# Design review of a nanobody against a gamma-glutamylcyclotransferase AIG2-like domain-containing protein

Target, a gamma-glutamylcyclotransferase AIG2-like domain-containing protein: MSSSGARHELLFSYGTLQLERVQLESFGRLLEGEEDAMPGFRRTMVEITDPEVLRKSGERFHPIVAPSGDPADEVAGKVFQVTAAELAAADLYEVADYKRVAVRLKSGKQAWVYIRA

Starting nanobody, numbered sequentially rather than by an antibody scheme: DVQLQESGGGSVQAGGSLTLSCTASGLGVSFLIMGWYRQAPGKERELIATIYPRGGTDYKDSVQGRFIITRDNTGDNTKSTVTLQMNRLKPEDTAVYYCNTLPIFLDDQTWGQGTRVTVSS

The predicted pose of the binder on its target:
């Protein structure tokens, strides 16, 4: 079976997949990508208020990327060409509480992105 | 969420060895990038060793050849234990050492509580 109909899917990443080392360790190859942005999302530093978590983590804030409700907000990143098989394998690499959703990027491209569920 | 438990710190004389351990618990943790950072007094936290889900490793030049990061995952992918073997320790290795996890497709990190290592001359 060829991957012709899904020769590439578009996967937008605002995270560590932008690093070539991560691409090699996760996909076994460098990915073809270009800069883009995801409108309507915002990276927020969420304060940790649980004293036990603060003691354990040593950090007062965690970044989170989530829908903002404001189309003027955006999160910068890169959009990569991946195969359908690679995307299916990527779904197995995420922990619980992550989901893959479709988004329209600032460039007009339709892409997949992983966000916190 | 991911939970991190660190252990193994302490005091040692220069030239000695210590082993740090960090266990990540949670669904799918074996697929996280894991690493060790350290922070000496008055200095910025710095990345010193990284281990990838498939076992690749990266080291900061200052620890290359002296520190060895390894990883052991449970078969159900709910626990991942990363070990940092620190050999030929120097006084400049004195710092608080932090275990860290990083998802491949997100940018939210989880940090350990920090483990103090003191190397006396």
């Amino acid at each position: 079976m060829s991957s012709s109909g899904a020769r590439h899917e578009l996967l937008f990443s605002y995270g560590t997949l932008q690093l070539e080392r991560v691409q090699l360790e996760s996909f076994g190859r460098l990915l073809e990508g270009e800069e883009d942005a995801m409108p309507g999302f915002r990276r927020t530093m969420v304060e940790i208020t649980d004293p036990e978590v603060l003691r354990k983590s040593g950090e007062r804030f965690h970044p989170i990327v989530a829908p903002s409700g404001d189309p003027a907000d955006e999160v910068a990143g890169k959009v990569f060409q991946v195969t359908a098989a690679e995307l299916a394998a990527a779904d197995l690499y995420e922990v619980a509480d992550y989901k893959r959703v479709a988004v329209r990027l600032k460039s007009g491209k339709q892409a997949w992105v992983y966000i916190r569920a | 969420d991911v939970q991190l438990q660190e252990s193994g710190g302490g005091s040692v004389q220069a030239g000695g060895s210590l082993t740090l351990s960090c266990t990540a618990s949670g669904l799918g943790v074996s697929f996280l990038i894991m690493g060790w950072y350290r922070q000496a007094p008055g200095k910025e936290r710095e990345l010193i060793a990284t281990i990838y889900p498939r076992g690749g490793t990266d080291y900061k030049d200052s620890v290359q050849g002296r520190f060895i990061i390894t990883r052991d995952n449970t078969g159900d992918n709910t626990k991942s234990t990363v070990t940092l073997q620190m050999n030929r320790l120097k006084p400049e290795d004195t710092a608080v050492y932090y275990c860290n996890t990083l998802p491949i497709f997100l940018d939210d990190q989880t940090w350990g509580q920090g483990t103090r290592v003191t190397v006396s001359s």

All structures and outcomes described here are model predictions, and none comes from an experiment.

1. If the binder takes on Phe31 to Leu in CDR1, Thr57 to Ser in CDR2 and Leu106 to Tyr in CDR3, its engagement with the target is expected to be impaired. The first two replacements keep their predecessors' contacts, with target Tyr93 and Arg21 respectively. Binder Leu106 rests against target Tyr14, Tyr98, Tyr114 and Ile115, whereas tyrosine keeps only Tyr98 and adds Val95. A poorer fit there is a plausible cause, but the three replacements cannot be separated. The starting sequence remains the working design.

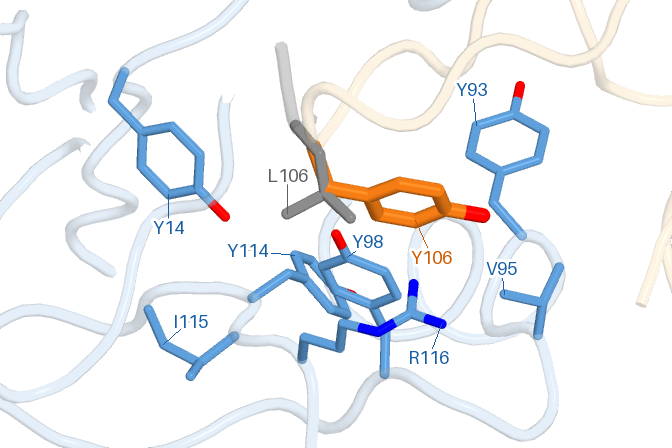
Leu106 to Tyr among target Tyr14, Val95, Tyr98, Tyr114 and Ile115, with the old side chain gray, the new one orange and target residues blue. These views use one predicted model apiece and draw its polar contacts as dashes; a bond that most other predictions lack is treated as absent in the text.

2. Binding with Gly56 to Tyr in CDR2 is predicted to hold. Glycine only grazes Arg21 and Glu25 on a target helix, while the tyrosine ring lies against both. Binder Phe105 also gains contact with target Tyr93, but binder Thr57 loses its backbone hydrogen bond to target Arg21. The gains and the loss may cancel, and the replacement is not kept.

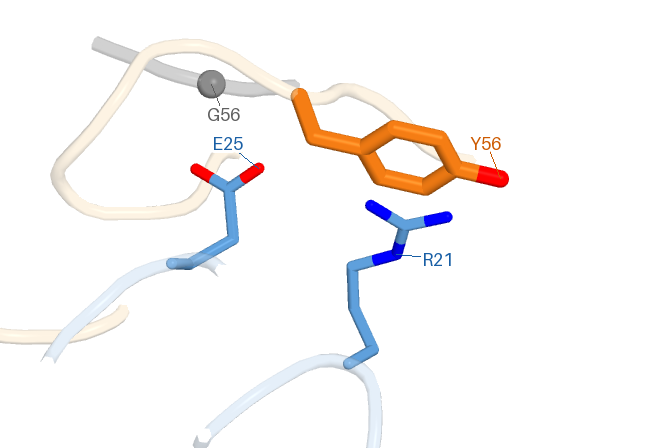
Gly56 to Tyr beside target Arg21 and Glu25.

3. Pro103 to Asp in CDR3 is predicted to improve binding. Proline touches target Tyr98 and makes a backbone hydrogen bond to target Thr16. Aspartate gives up that bond but hydrogen-bonds to Tyr98, and the binder settles into a different position. Binder Phe31, Arg45 and Arg54 gain hydrogen bonds to target Tyr93, Lys56 and Glu25 respectively, while binder Ile104 loses those to target Thr16 and Leu17. The benefit could come from the polar side chain or from freeing the backbone of proline's ring. This variant becomes the working design.

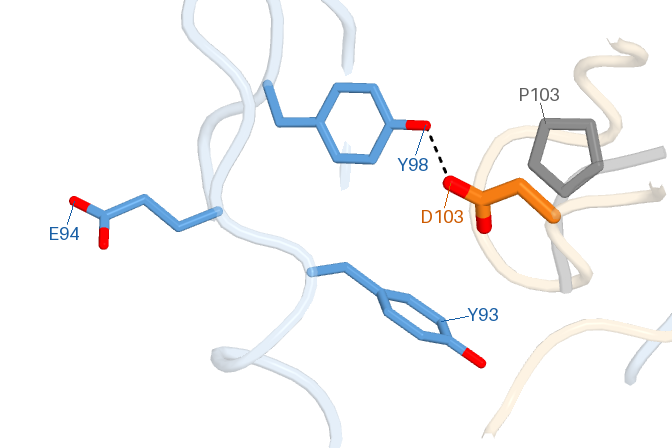
Pro103 to Asp near target Tyr93, Glu94 and Tyr98.

4. With Asp103 to Asn, the predicted association of this binder with the target improves. Asparagine leaves target Tyr98 and sits against target Tyr93. Binder Asp1 also moves away from the like charge of target Asp97 and hydrogen-bonds to the backbone of target Ala96. The amide is about the size of the carboxylate it replaces, so a neutral group may simply suit a region that includes target Glu94 and Asp97. Asn103 is carried forward.

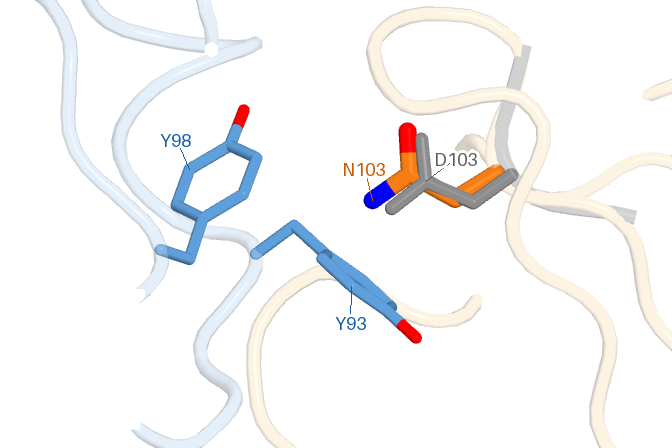
Asp103 to Asn near target Tyr93 and Tyr98.

5. Following Leu106 to Ile in CDR3, the target is expected to be bound about as well as by the working design. Both isomers lie against Tyr98, Tyr114 and Ile115 on the target's strands, which suggests that this hydrophobic patch accepts either branching pattern. In the binder's framework, Trp111 gains hydrogen bonds while Asp1, Arg45 and Gln113 lose them. The working design keeps leucine.

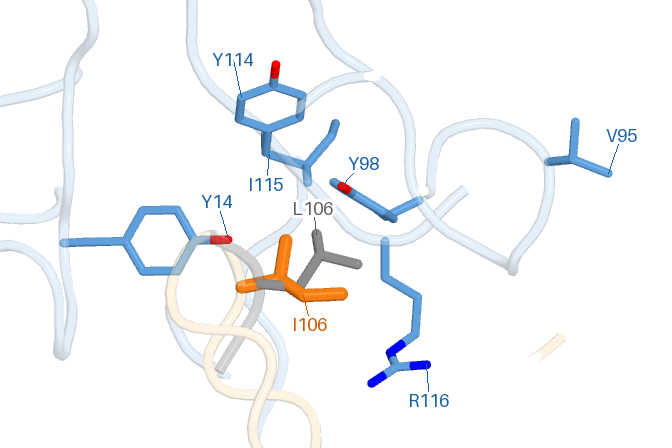
Leu106 to Ile against target Tyr98, Tyr114 and Ile115.

6. Should Leu106 to Arg be made, recognition of the target is predicted to deteriorate. Arginine still touches target Tyr98 and Tyr114, and it reaches target Tyr93 and hydrogen-bonds to its backbone. However, it loses target Ile115, and binder Ile104 loses target Thr16. The new hydrogen bond apparently does not repay the cost of putting a long, charged side chain where a compact hydrophobic one fits. The variant is set aside.

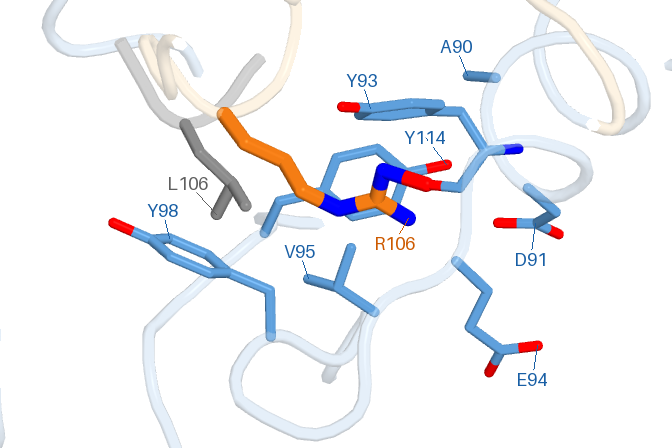
Leu106 to Arg near target Tyr93, Tyr98 and Tyr114.

7. If the binder takes on Asp107 to Arg in CDR3, its engagement with the target is expected to be severely impaired. Aspartate sits against target Gly15 and Thr16 and hydrogen-bonds to both the backbone and the side chain of Thr16. Arginine keeps only Gly15 and brings its positive charge close to target Arg43. Binder Ile104 regains backbone hydrogen bonds to target Thr16 and Leu17, without rescuing the variant. Lost bonding and charge repulsion probably both contribute, and Asp107 stays.

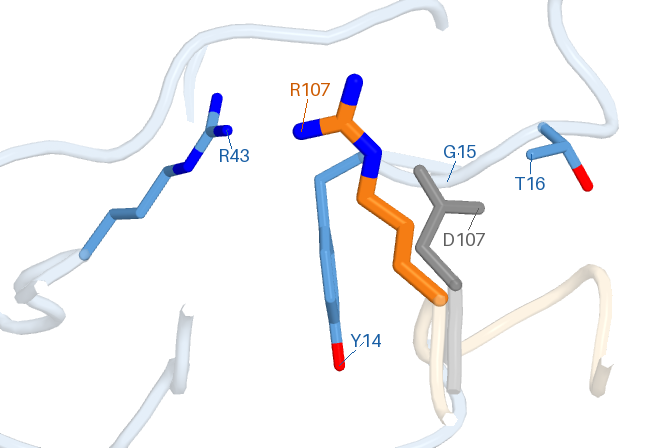
Asp107 to Arg near target Gly15, Thr16 and Arg43.

8. Binding with Gly56 to Glu in CDR2 is predicted to worsen. In the working design, the glycine backbone hydrogen-bonds to target Glu25. Glutamate loses that bond and places its own negative charge against Glu25, while binder Thr57 loses its backbone bond to target Arg21. Since the bulkier tyrosine is tolerated here in variant 2, charge is a likelier explanation than size. The replacement is dropped.

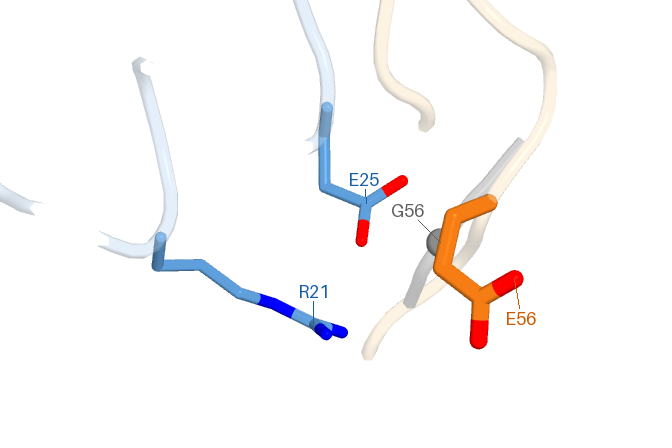
Gly56 to Glu beside target Arg21 and Glu25.

9. Asp58 to Leu in CDR2 is predicted to impair binding. Aspartate forms a salt bridge with target Arg21, whereas leucine can touch the arginine but cannot pair with its charge. Binder Asp1 and Gln113 also lose hydrogen bonds elsewhere. Hydrophobic contact appears to be a poor substitute for the ion pair, and the working design retains Asp58.

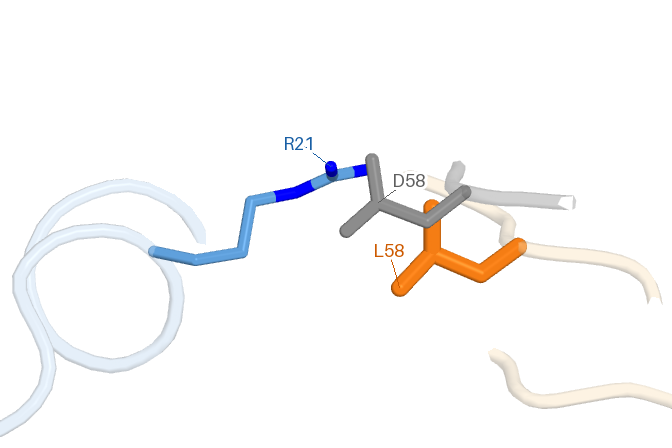
Asp58 to Leu beside target Arg21.

10. With Ile104 to Val in CDR3, the modelled association with the target deteriorates. Isoleucine spans target Thr16 and Val22, while valine, one carbon shorter, reaches only Val22. Binder Asp107 also loses some of its contact with target Thr16, and framework contacts with target Arg55 and Lys56 thin out. Valine keeps the branching and hydrophobicity, so the loss suggests that the site needs isoleucine's extra reach. Ile104 stays.

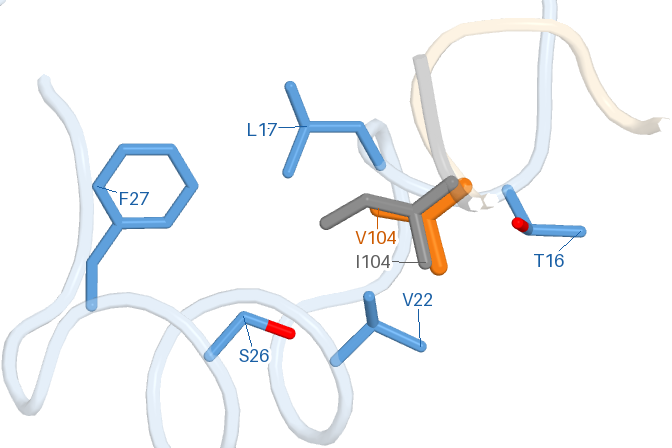
Ile104 to Val among target Thr16, Leu17, Val22, Ser26 and Phe27.

11. Following Phe105 to Ile in CDR3, the target is expected to be bound far worse than by the working design. The phenyl ring occupies a hydrophobic pocket formed by target Leu11, Leu17, Phe27, Ala90 and Tyr114, and the residue's backbone hydrogen-bonds to target Tyr14. Isoleucine retains only Ala90 and Tyr114, and neighbouring binder Leu106 loses target Ile115. Hydrophobicity alone seems insufficient, as the smaller side chain leaves much of the pocket wall untouched. Phe105 is retained.

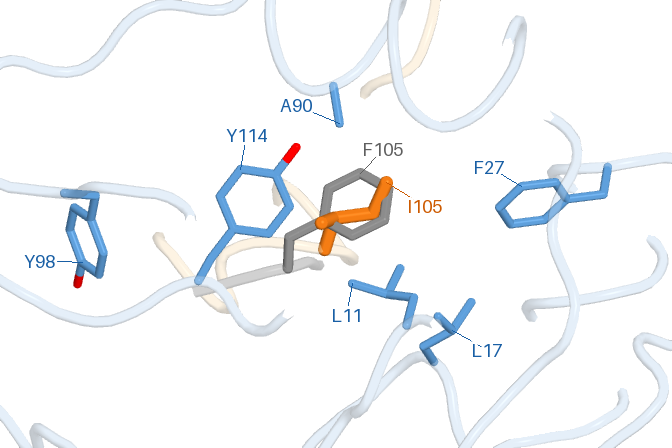
Phe105 to Ile among target Leu11, Leu17, Phe27, Ala90 and Tyr114.

12. Should Gly28 to Ile in CDR1, Gly56 to Tyr in CDR2 and Leu106 to Ile in CDR3 be made together, recognition of the target is predicted to improve. Binder Ile28 rests on target Leu92, which glycine only brushes. Binder Tyr56 covers target Arg21 and Glu25 while keeping the backbone hydrogen bond to Glu25, and binder Pro53 and Gly55 also engage that glutamate. Binder Ile106 keeps leucine's contacts and adds target Arg116. The replacements at 56 and 106 each make little difference alone, in variants 2 and 5, but Ile28 is not tested alone, so the gain may belong to it or to the combination. All three enter the working design.

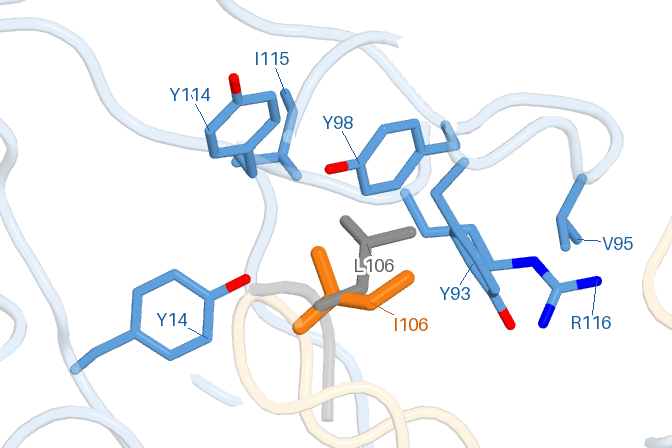
Leu106 to Ile near target Tyr98, Tyr114, Ile115 and Arg116.

13. If the binder takes on Tyr52 to Arg in CDR2, its engagement with the target is expected to be greatly impaired. Tyrosine lies against target Arg21 and Glu25. The arginine variant yields no reliable model of the complex, so its contacts cannot be read. Losing the flat ring and adding a positive charge near target Arg21 are both possible causes, even with Glu25 close enough to be a potential partner. Tyr52 stays.

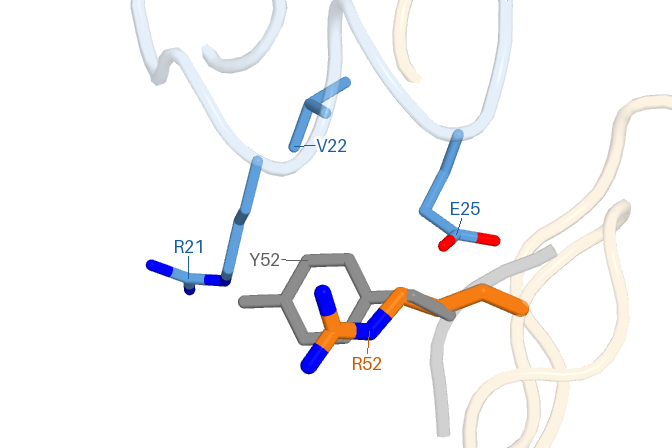
Tyr52 to Arg with target Arg21, Val22 and Glu25.

14. Binding with Asn103 to Tyr in CDR3 is predicted to worsen. Asparagine touches target Tyr93, while the larger ring lies against target Tyr98 instead. Binder Phe31 leaves target Ser26 and Phe27 for Tyr93, binder Val2 loses Tyr93, and binder Asp1 again approaches the like charge of target Asp97. The extra bulk may disturb the arrangement around Tyr93. With the proline and aspartate results, this points to a small, neutral, polar residue, and Asn103 remains.

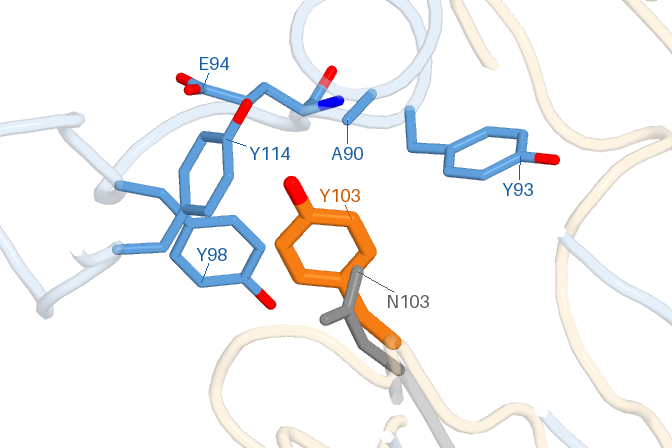
Asn103 to Tyr near target Tyr93, Glu94 and Tyr98.

15. Ile104 to Met in CDR3 is predicted to impair binding severely. In this working design, isoleucine touches target Thr16 and Val22 and shares a backbone hydrogen bond with target Leu17. Methionine keeps Val22 and extends to target Ser26, but loses Thr16 and the bond. Binder Phe31 also comes away from target Ser26 and Phe27. As neither the shorter valine nor the flexible, unbranched methionine substitutes well, shape appears to matter alongside hydrophobicity. The variant is discarded.

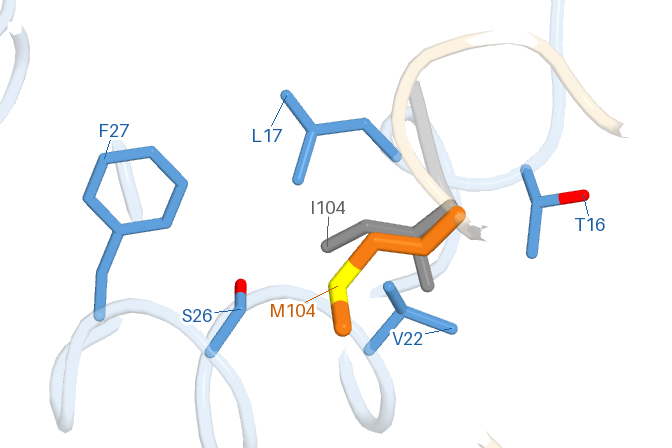
Ile104 to Met among target Thr16, Leu17, Val22, Ser26 and Phe27.

16. With Phe31 to Tyr in CDR1, and Phe105 to Tyr and Asp107 to Ala in CDR3, the predicted association with the target deteriorates sharply. Binder Phe31 lies against target Ser26, Phe27, Ala89 and Ala90, binder Phe105 fills the hydrophobic pocket, and binder Asp107 hydrogen-bonds to target Thr16. The variant cannot be placed on the target with confidence. It adds hydroxyls at largely nonpolar sites and removes a hydrogen-bonding carboxylate, any of which could be responsible. None of the three is kept.

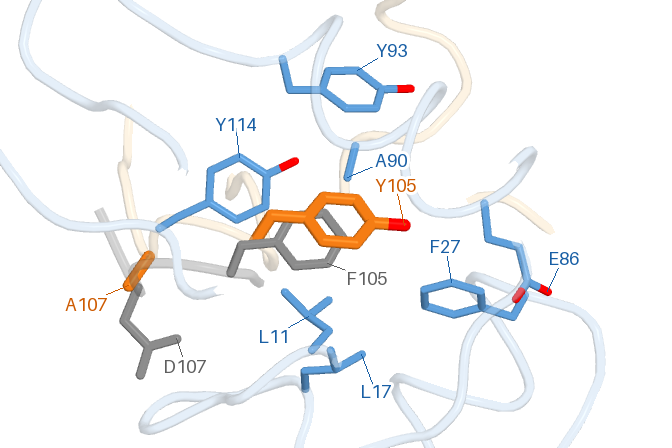
Phe105 to Tyr and Asp107 to Ala with target Leu11, Leu17, Phe27, Ala90 and Tyr114.

17. Following Pro53 to Arg and Tyr56 to Ser in CDR2, together with Ile106 to Val in CDR3, the target is expected to be bound worse than by the working design. Binder Arg53 trades proline's contact with target Glu25 for a hydrogen bond to the backbone of target Ser26. Binder Ser56 hydrogen-bonds to target Arg21 but loses Glu25, and binder Val106 keeps target Tyr98, Tyr114 and Ile115 but loses Arg116. The new hydrogen bonds seem not to offset the lost contacts, though no single replacement can be blamed. The working design is unchanged.

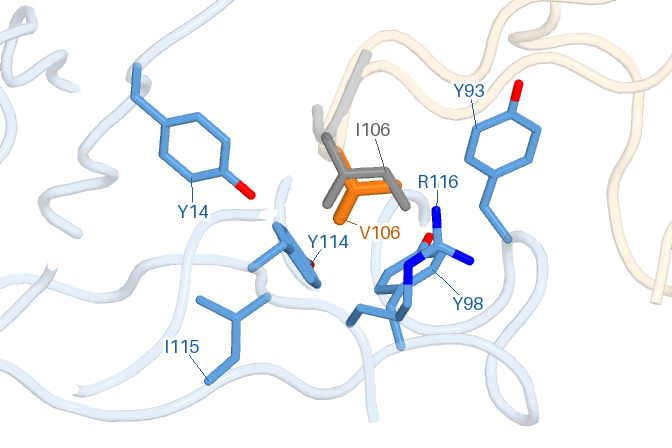
Ile106 to Val near target Tyr98, Tyr114, Ile115 and Arg116.

18. Should Ile104 to Thr be made in CDR3, recognition of the target is predicted to deteriorate greatly. Threonine keeps target Val22 and makes a backbone hydrogen bond to target Thr16, but loses isoleucine's close fit against Thr16 and its backbone bond with target Leu17. The binder moves on the target, and its Phe31 loses target Ser26 and Phe27. Threonine is both shorter and more polar than isoleucine, which may explain why it shares valine's shortcoming in a more severe form. It is not adopted.

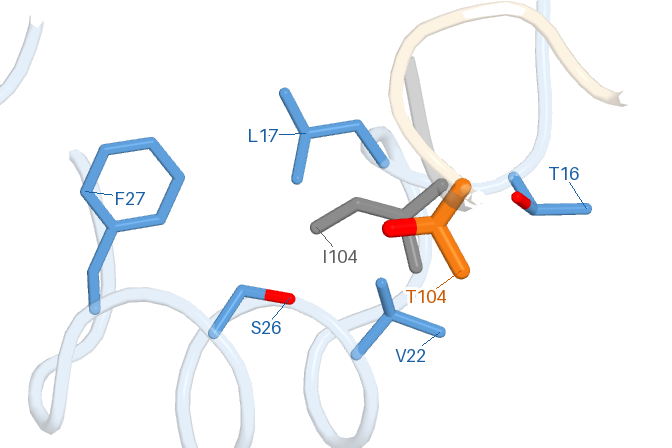
Ile104 to Thr among target Thr16, Leu17, Val22, Ser26 and Phe27.

The best design overall is variant 12, which differs from the start by Gly28 to Ile, Gly56 to Tyr, Pro103 to Asn and Leu106 to Ile. It is predicted to bind far better than the starting nanobody, and its interface is modelled with confidence.

Final sequence: DVQLQESGGGSVQAGGSLTLSCTASGLIVSFLIMGWYRQAPGKERELIATIYPRGYTDYKDSVQGRFIITRDNTGDNTKSTVTLQMNRLKPEDTAVYYCNTLNIFIDDQTWGQGTRVTVSS

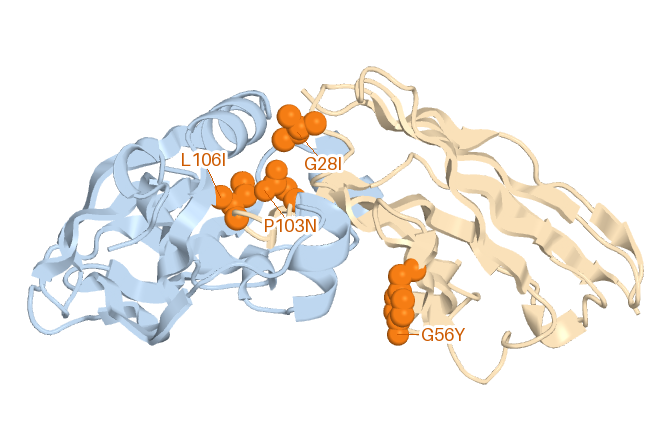
The final complex, with the target pale blue, the binder pale orange and the side chains that differ from the start shown as orange spheres.

The predictions favor a binder anchored by CDR3. It needs a phenyl ring at 105 for the pocket formed by target Leu11, Leu17, Phe27, Ala90 and Tyr114, and isoleucine at 104 to span target Thr16 and Val22. Aspartate at 107 supplies the hydrogen bonds to target Thr16. Position 103 does best with a small neutral amide beside target Tyr93, and 106 accepts leucine or isoleucine against target Tyr98, Tyr114 and Ile115.

In CDR2, the predictions favor tyrosine at 52 over target Arg21 and Glu25, with glycine or tyrosine at 56 and backbone hydrogen bonds to that glutamate. Aspartate is preferred to leucine at 58, although its salt bridge is absent from the final model. In CDR1, the best design sets hydrophobic Ile28 against target Leu92 and Phe31 against target Phe27, Ala89 and Ala90, but neither position is tested alone.

The predictions argue against arginine at binder positions 52, 106 and 107, a negative charge at 56, and proline, aspartate or a bulky ring at 103. They also disfavor a smaller aliphatic residue at 105 and a shorter, unbranched or polar side chain at 104.